User: What surface of the bacterial addiction module toxin RelE does this nanobody cover?

Target: MSFSVIPSDKFKKEAKRLSKKYASLKEELTELNNTLSNTPETGTPLGSDTYKIRLAIKSKGKGKRGGGRVITYVMKANKEVYLLTIYDKSEFENIDDRSLKNIIQSLNLED

Starting nanobody: QWQLVESGGGLVQAGGSLRLSCTASGFTVDEYAMGWYRQTAGNEREWVAFIDIFGIEQYADSVKGRFTISRDNAKNTVYLQMNSLKPEDTAVYYCAASRGWDILSPEVKLYWGQGTPVTVSS

Predicted structure:
């Protein structure tokens, strides 16, 4: 059973920003999309149908080994997984609840 | 409002080549997954190719090695270069755009162009 994986506007902006820093990121995100299409609830649950996924980024700077994070929102009824945001672990450890709520509220979800 | 306009279709002999164009308005072509479907007489539309927001391309097995999708952000246009054409490639070709990661998922709304007919004679 396949889920549709939908990047939010915030995810696209951050992914493009990070992909300029880390050449391997595009391929790693493509692999993640395939995983989420088949296994939408991948990662550590954060509550409210959201998950945090640890993403290895092979090309992160001098000696940096992994450390990317992707936040998702799973809408099982619609068979959709939204990619809410992506960040480098070095930017911050965790995304706060208000930031997550703001991102979810900014999604253009239609019936 | 989103609009997609295809051009470049026509009549070509088997073994020949055509280049289809899809010019977008209302959005920029690198913001969304974009691609091509085709429809043959008596069949549902079938997926041909797409390109994602990073420029990573995917192709249906039936066209791999013969067709190439690309985009030109300055012209806001997506292309389908079709080489080594076969009579089986005869179809109406439709440009498609999606807010999803791909144009394949049935749960995500697709935005369509009007179609451009391609005929490959034997």
């Amino acid at each position: 059973m396949s889920f549709s994986v939908i990047p939010s506007d915030k995810f696209k902006k951050e992914a493009k920003r990070l992909s300029k820093k880390y050449a391997s990121l595009k391929e790693e995100l493509t692999e993640l999309n395939n995983t989420l299409s088949n296994t939408p609830e991948t990662g550590t649950p954060l509550g409210s149908d959201t998950y945090k996924i640890r993403l290895a980024i092979k090309s992160k700077g001098k000696g940096k080994r992994g450390g990317g994070r992707v936040i998702t929102y799973v809408m099982k009824a619609n068979k959709e997984v939204y990619l809410l945001t992506i960040y480098d672990k070095s930017e911050f450890e965790n995304i706060d609840d208000r930031s997550l709520k703001n991102i979810i509220q900014s999604l253009n979800l239609e019936d | 409002q989103w609009q997609l306009v295809e051009s470049g279709g026509g009549l070509v002999q088997a073994g020949g080549s055509l280049r289809l164009s899809c010019t977008a308005s209302g959005f920029t072509v690198d913001e969304y997954a974009m691609g091509w479907y085709r429809q043959t007489a008596g069949n549902e539309r079938e997926w041909v190719a797409f390109i994602d927001i990073f420029g990573i391309e995917q192709y249906a097995d039936s066209v791999k090695g013969r067709f190439t999708i690309s985009r030109d952000n300055a012209k806001n246009t997506v292309y389908l270069q079709m080489n080594s054409l076969k009579p089986e490639d005869t179809a109406v070709y439709y440009c498609a755009a999606s807010r999803g990661w791909d144009i394949l998922s049935p749960e995500v709304k697709l935005y369509w162009g009007q179609g451009t007919p391609v005929t490959v004679s034997s």

Model: It covers a strand near RelE's N-terminus and the neighboring helices. CDR3 lies along the strand, while CDR1 and CDR2 meet the helices. Numbering is sequential along each chain. All structures and changes in binding here come from computation, not measurement.

User: What does the replacement F54Y in CDR2 do?

Model: Predicted affinity is lower. The binder's F54 rests against target A15, K16, K26 and L29, whereas the tyrosine variant cannot be placed reliably. The added hydroxyl may suit this patch of nonpolar side chains and lysine stems poorly.

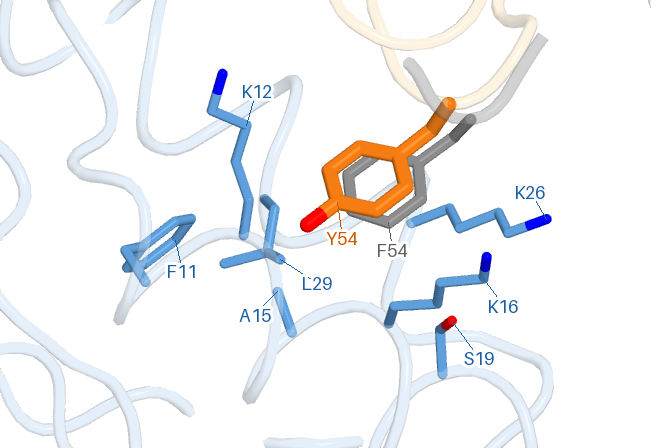
F54Y near target A15, K16, K26 and L29, with the old side chain gray, the new one orange and target residues blue. Each close-up shows one of several predicted models, with close polar atoms joined by dashes; only those that persist from model to model count as bonds in the text.

User: And W101T, in CDR3?

Model: It lowers predicted affinity. Binder W101 makes a backbone-to-backbone hydrogen bond with target V5 and contacts V5, P7, L29, N33 and L83. Threonine yields no dependable pose, perhaps because it fills much less space.

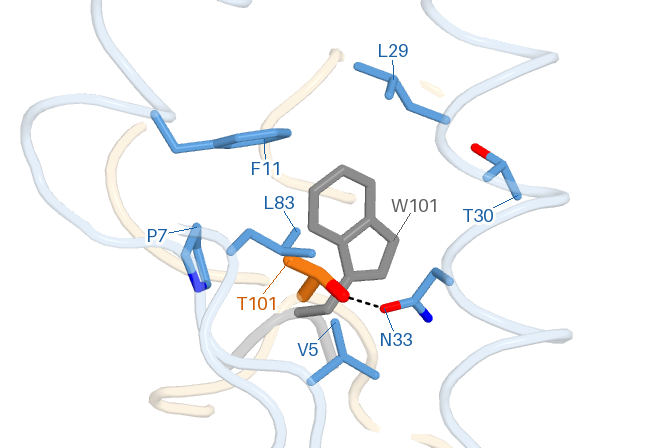
W101T beside target V5, P7, L29 and N33.

User: What about W101G?

Model: Predicted affinity is far lower, and the binding geometry is uncertain. Glycine removes the side chain altogether and may loosen the backbone that pairs with target V5.

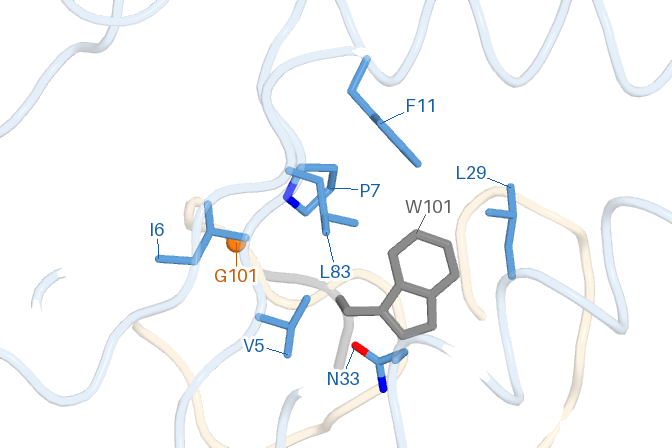
W101G overlaid on the earlier pose, near target V5, L29 and L83.

User: How does W101Y compare?

Model: Predicted affinity is about the same. Tyrosine keeps the backbone bond and most of the packing, trading target P7 for T30, while binder D102 gains a hydrogen bond to target N33. Another aromatic ring seems an adequate substitute, but W101 stays.

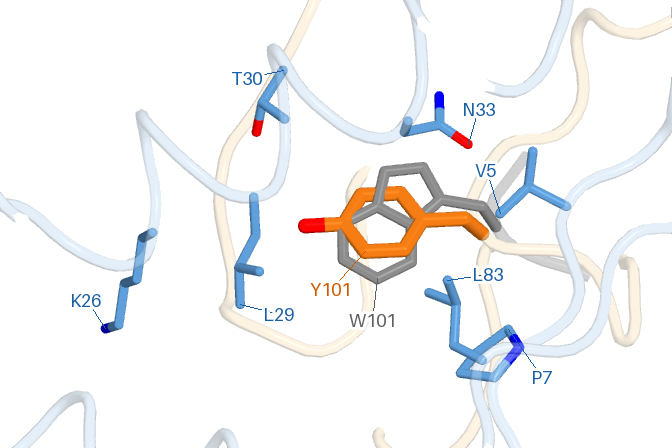
W101Y among target V5, L29, T30 and N33.

User: What happens with F54D?

Model: The result is much lower predicted affinity, with no trustworthy pose. Aspartate puts a charge where the ring met target A15 and L29, and the nearby lysines probably cannot repay the cost of burying it.

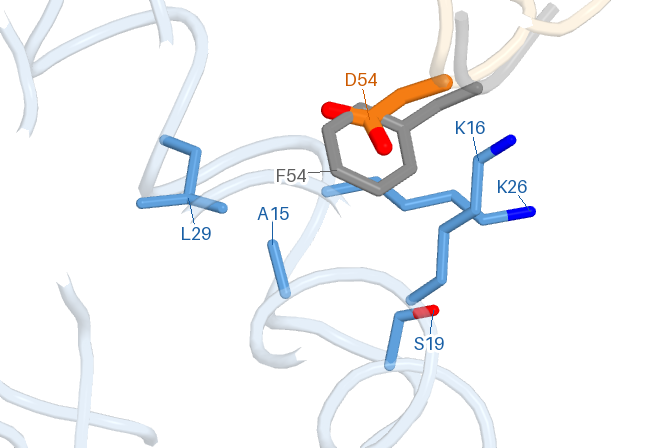
F54D overlaid on the earlier pose, near target A15, K26 and L29.

User: And D52W, in CDR2?

Model: Predicted affinity falls sharply. Binder D52 only grazes target T30, and the variant has no reliable placement. Tryptophan may crowd the loop, though that faint contact cannot establish the cause.

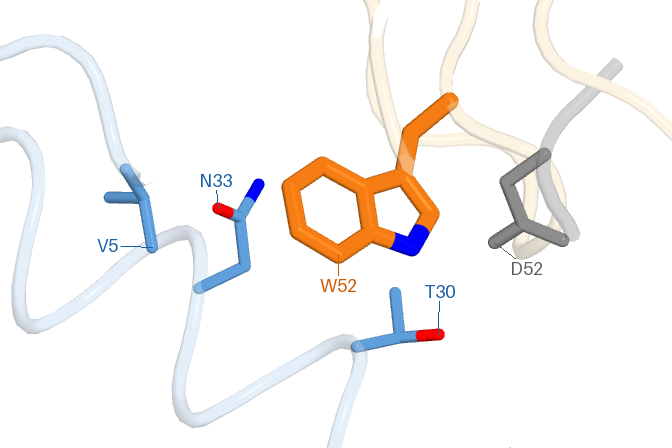
D52W near target V5, T30 and N33.

User: What does R99W do in CDR3?

Model: It makes predicted affinity far lower. Binder R99 just brushes target I6, P7 and N108, and the variant's pose is unresolved, so the contacts do not explain the loss.

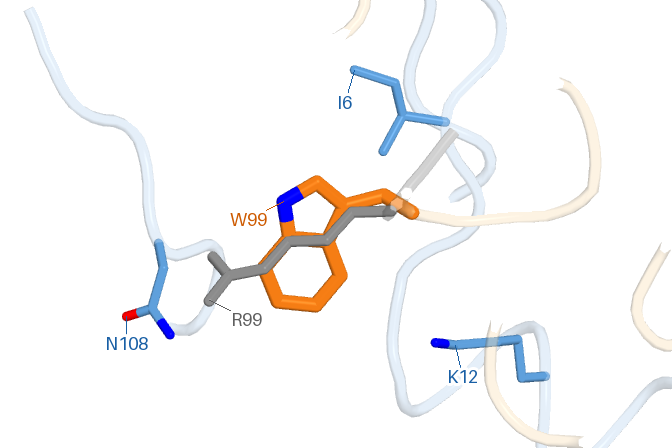
R99W overlaid on the earlier pose, near target I6, K12 and N108.

User: How about V108G in the same loop?

Model: Predicted affinity hardly changes, and V108 stays. Its light contacts with target S4 and I6 disappear, as do binder D30's bond to target K16 and binder W101's contact with target P7. Binder I53 reaches P7 instead, possibly compensating.

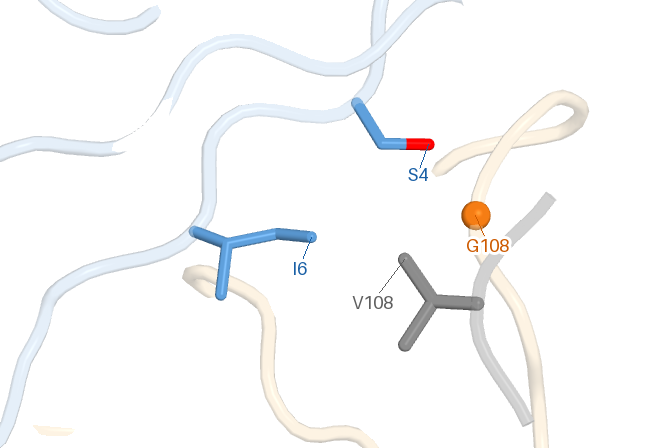
V108G beside target S4 and I6.

User: What comes of R99I?

Model: Far lower predicted affinity. Arginine's marginal contacts give way to an uncertain pose, so a smaller hydrophobic side chain is no substitute either.

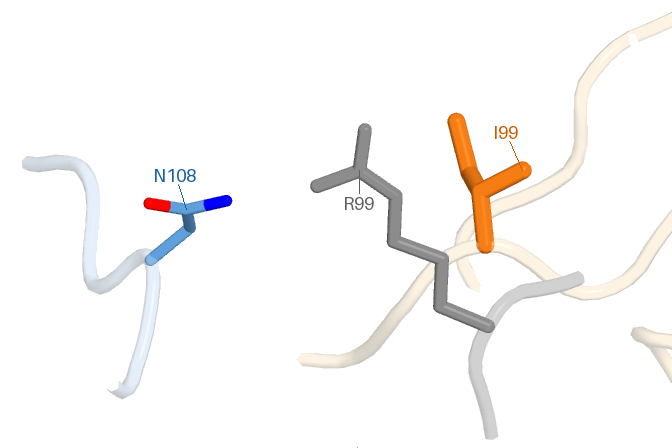
R99I overlaid on the earlier pose, near target N108.

User: And R99Y?

Model: Again, predicted affinity is much lower, without a settled pose. All three replacements remove a flexible, positive side chain, suggesting that arginine supports the loop's shape or charge balance.

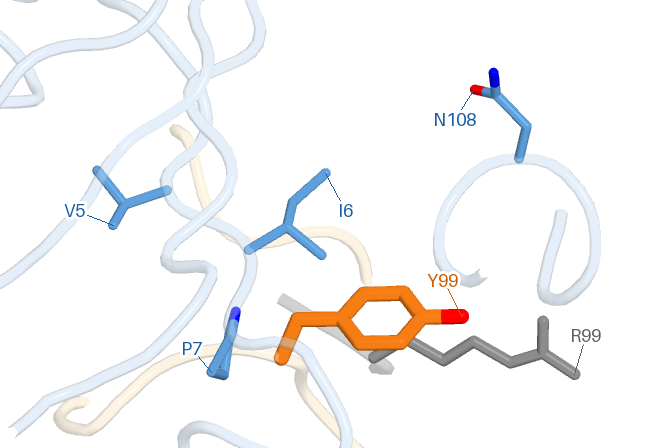
R99Y near target V5, I6, P7 and N108.

User: What does the round with I53V in CDR2 show?

Model: Predicted affinity is lower, so the start remains the best design so far. Binder I53 leans on target K12 and K16. Valine, one carbon smaller, may reach them less well, but its placement is too uncertain to tell.

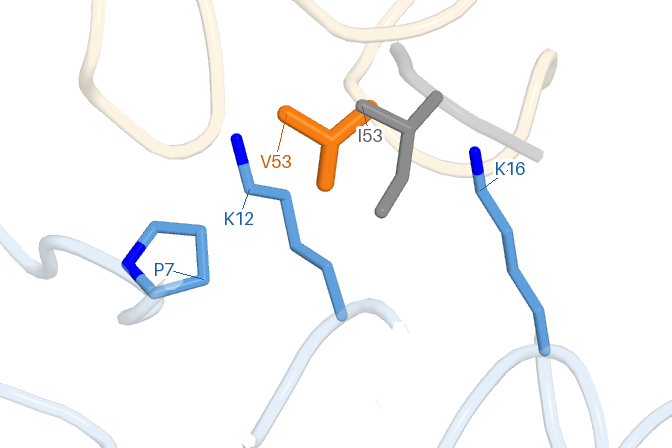
I53V near target P7, K12 and K16.

User: How does F54M fare?

Model: Predicted affinity is far higher, making this the best design so far. Methionine keeps target A15, K26 and L29 but releases K16. Binder I53 shifts from target K12 to P7, which binder W101 leaves. A flexible nonpolar chain may fit these helices better than a rigid ring in this setting.

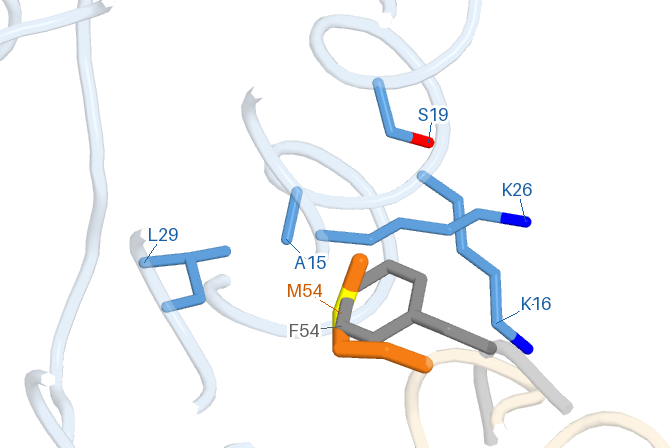
F54M among target A15, K16, K26 and L29.

User: With M54 carried forward, what does E107S in CDR3 do?

Model: It raises predicted affinity and is kept. Binder E107 lay against target K79, whereas serine forms two hydrogen bonds with target S4, one involving backbone. A short polar side chain probably lets the loop settle closer to the strand.

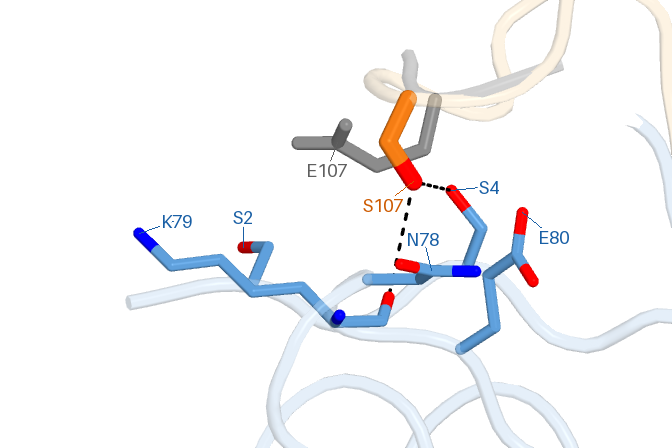
E107S near target S4 and K79.

User: What if M54F is applied to that design?

Model: Predicted affinity is far lower, so M54 stays. The ring regains target K16 and binder D30 bonds to that lysine, but binder P106 loses contact with target S4. Methionine again seems the better fit alongside W101.

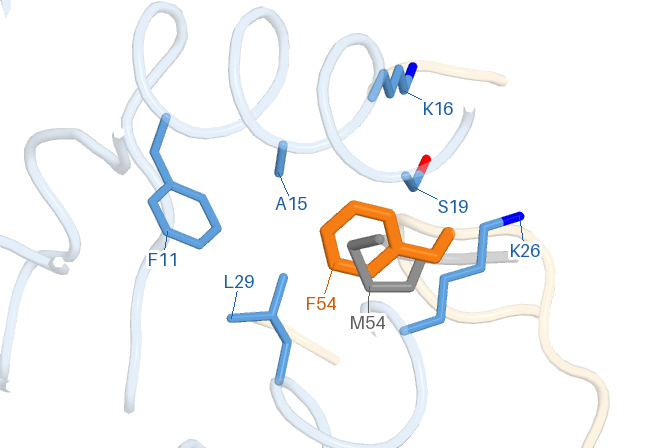
M54F among target A15, K16, K26 and L29.

User: And G100A, in CDR3?

Model: Predicted affinity is essentially level. Either residue only skims target V5, I6 and P7, so the methyl appears to add little, and binder P106 loses its contact with target S4. G100 stays.

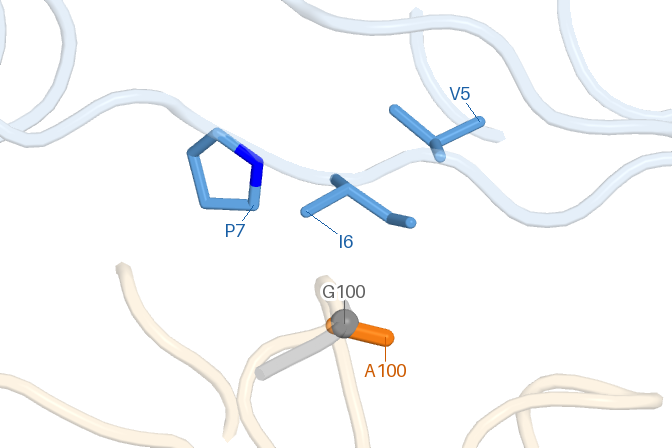
G100A alongside target V5, I6 and P7.

User: What about E31D, in CDR1?

Model: There is little change in predicted affinity. Aspartate keeps the backbone hydrogen bond to target K12 and adds a salt bridge to K16, while binder W101 gains target F11. Competition from water may limit the salt bridge's value. E31 is retained.

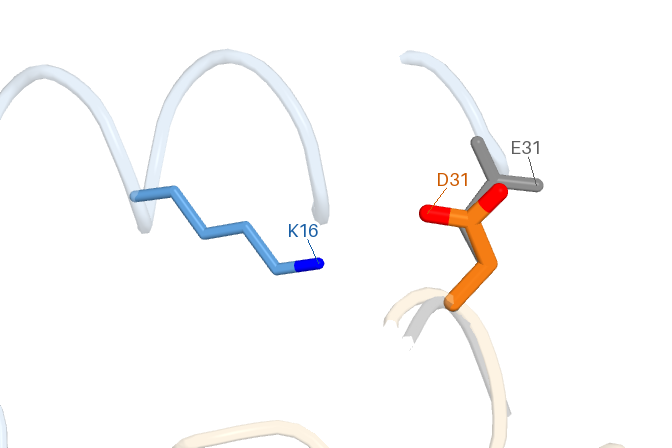
E31D beside target K16.

User: What happens in a round combining M54F, G100A and W101V?

Model: Predicted affinity is higher, and all three are kept. Binder V101 preserves the backbone bond to target V5 and packing with V5 and N33, but gives up L29 and L83. Binder F54 keeps target K26 and L29 and exchanges A15 for F11 and T30, while binder A100 still only skims the strand. Binder D52 gains a hydrogen bond to target T30, and binder I56 gains target K26 and E27.

The smaller valine may leave room for the ring to shift, drawing CDR2 against the helix, but no single replacement can take the credit.

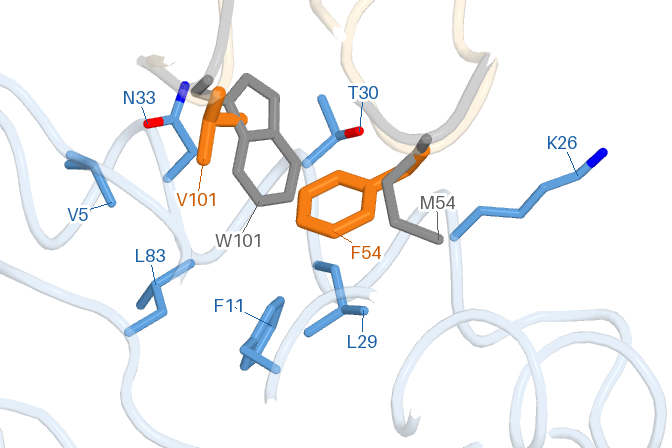
W101V and M54F among target V5, F11, L29, T30 and N33.

User: Which design is best overall?

Model: The one carrying G100A, W101V and E107S, with position 54 back to phenylalanine. Its predicted affinity is far higher than the start's, and its interface is modelled with confidence.

Final nanobody: QWQLVESGGGLVQAGGSLRLSCTASGFTVDEYAMGWYRQTAGNEREWVAFIDIFGIEQYADSVKGRFTISRDNAKNTVYLQMNSLKPEDTAVYYCAASRAVDILSPSVKLYWGQGTPVTVSS

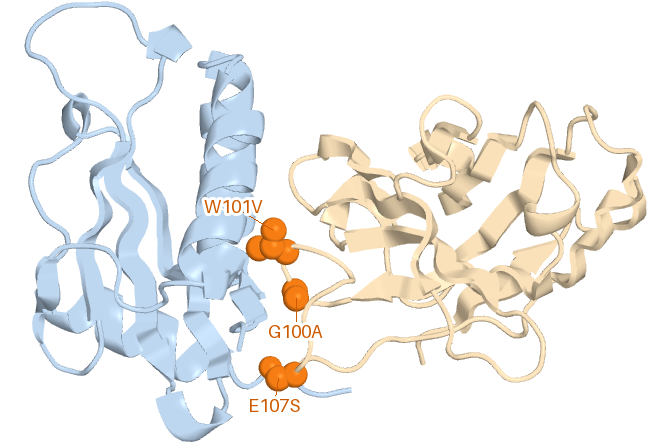
The final complex, with the target pale blue, the binder pale orange and side chains that differ from the start as orange spheres.

User: What does this target want from a binder?

Model: The predictions favor hydrogen bonds along RelE's strand and nonpolar packing against its helices. On the strand, the backbone of binder position 101 pairs with target V5, and a small polar serine at 107 bonds to target S4. On the helices, binder D52 and D102 bond to target T30 and N33, while I56 supplies packing.

Binder positions 54 and 101 appear best chosen together: methionine at 54 beside tryptophan at 101 or, better, phenylalanine beside valine, with alanine at 100. The predictions also favor keeping binder I53 and R99, and avoiding tyrosine or aspartate at 54, glycine or threonine at 101, tryptophan at 52 and hydrophobic replacements at 99.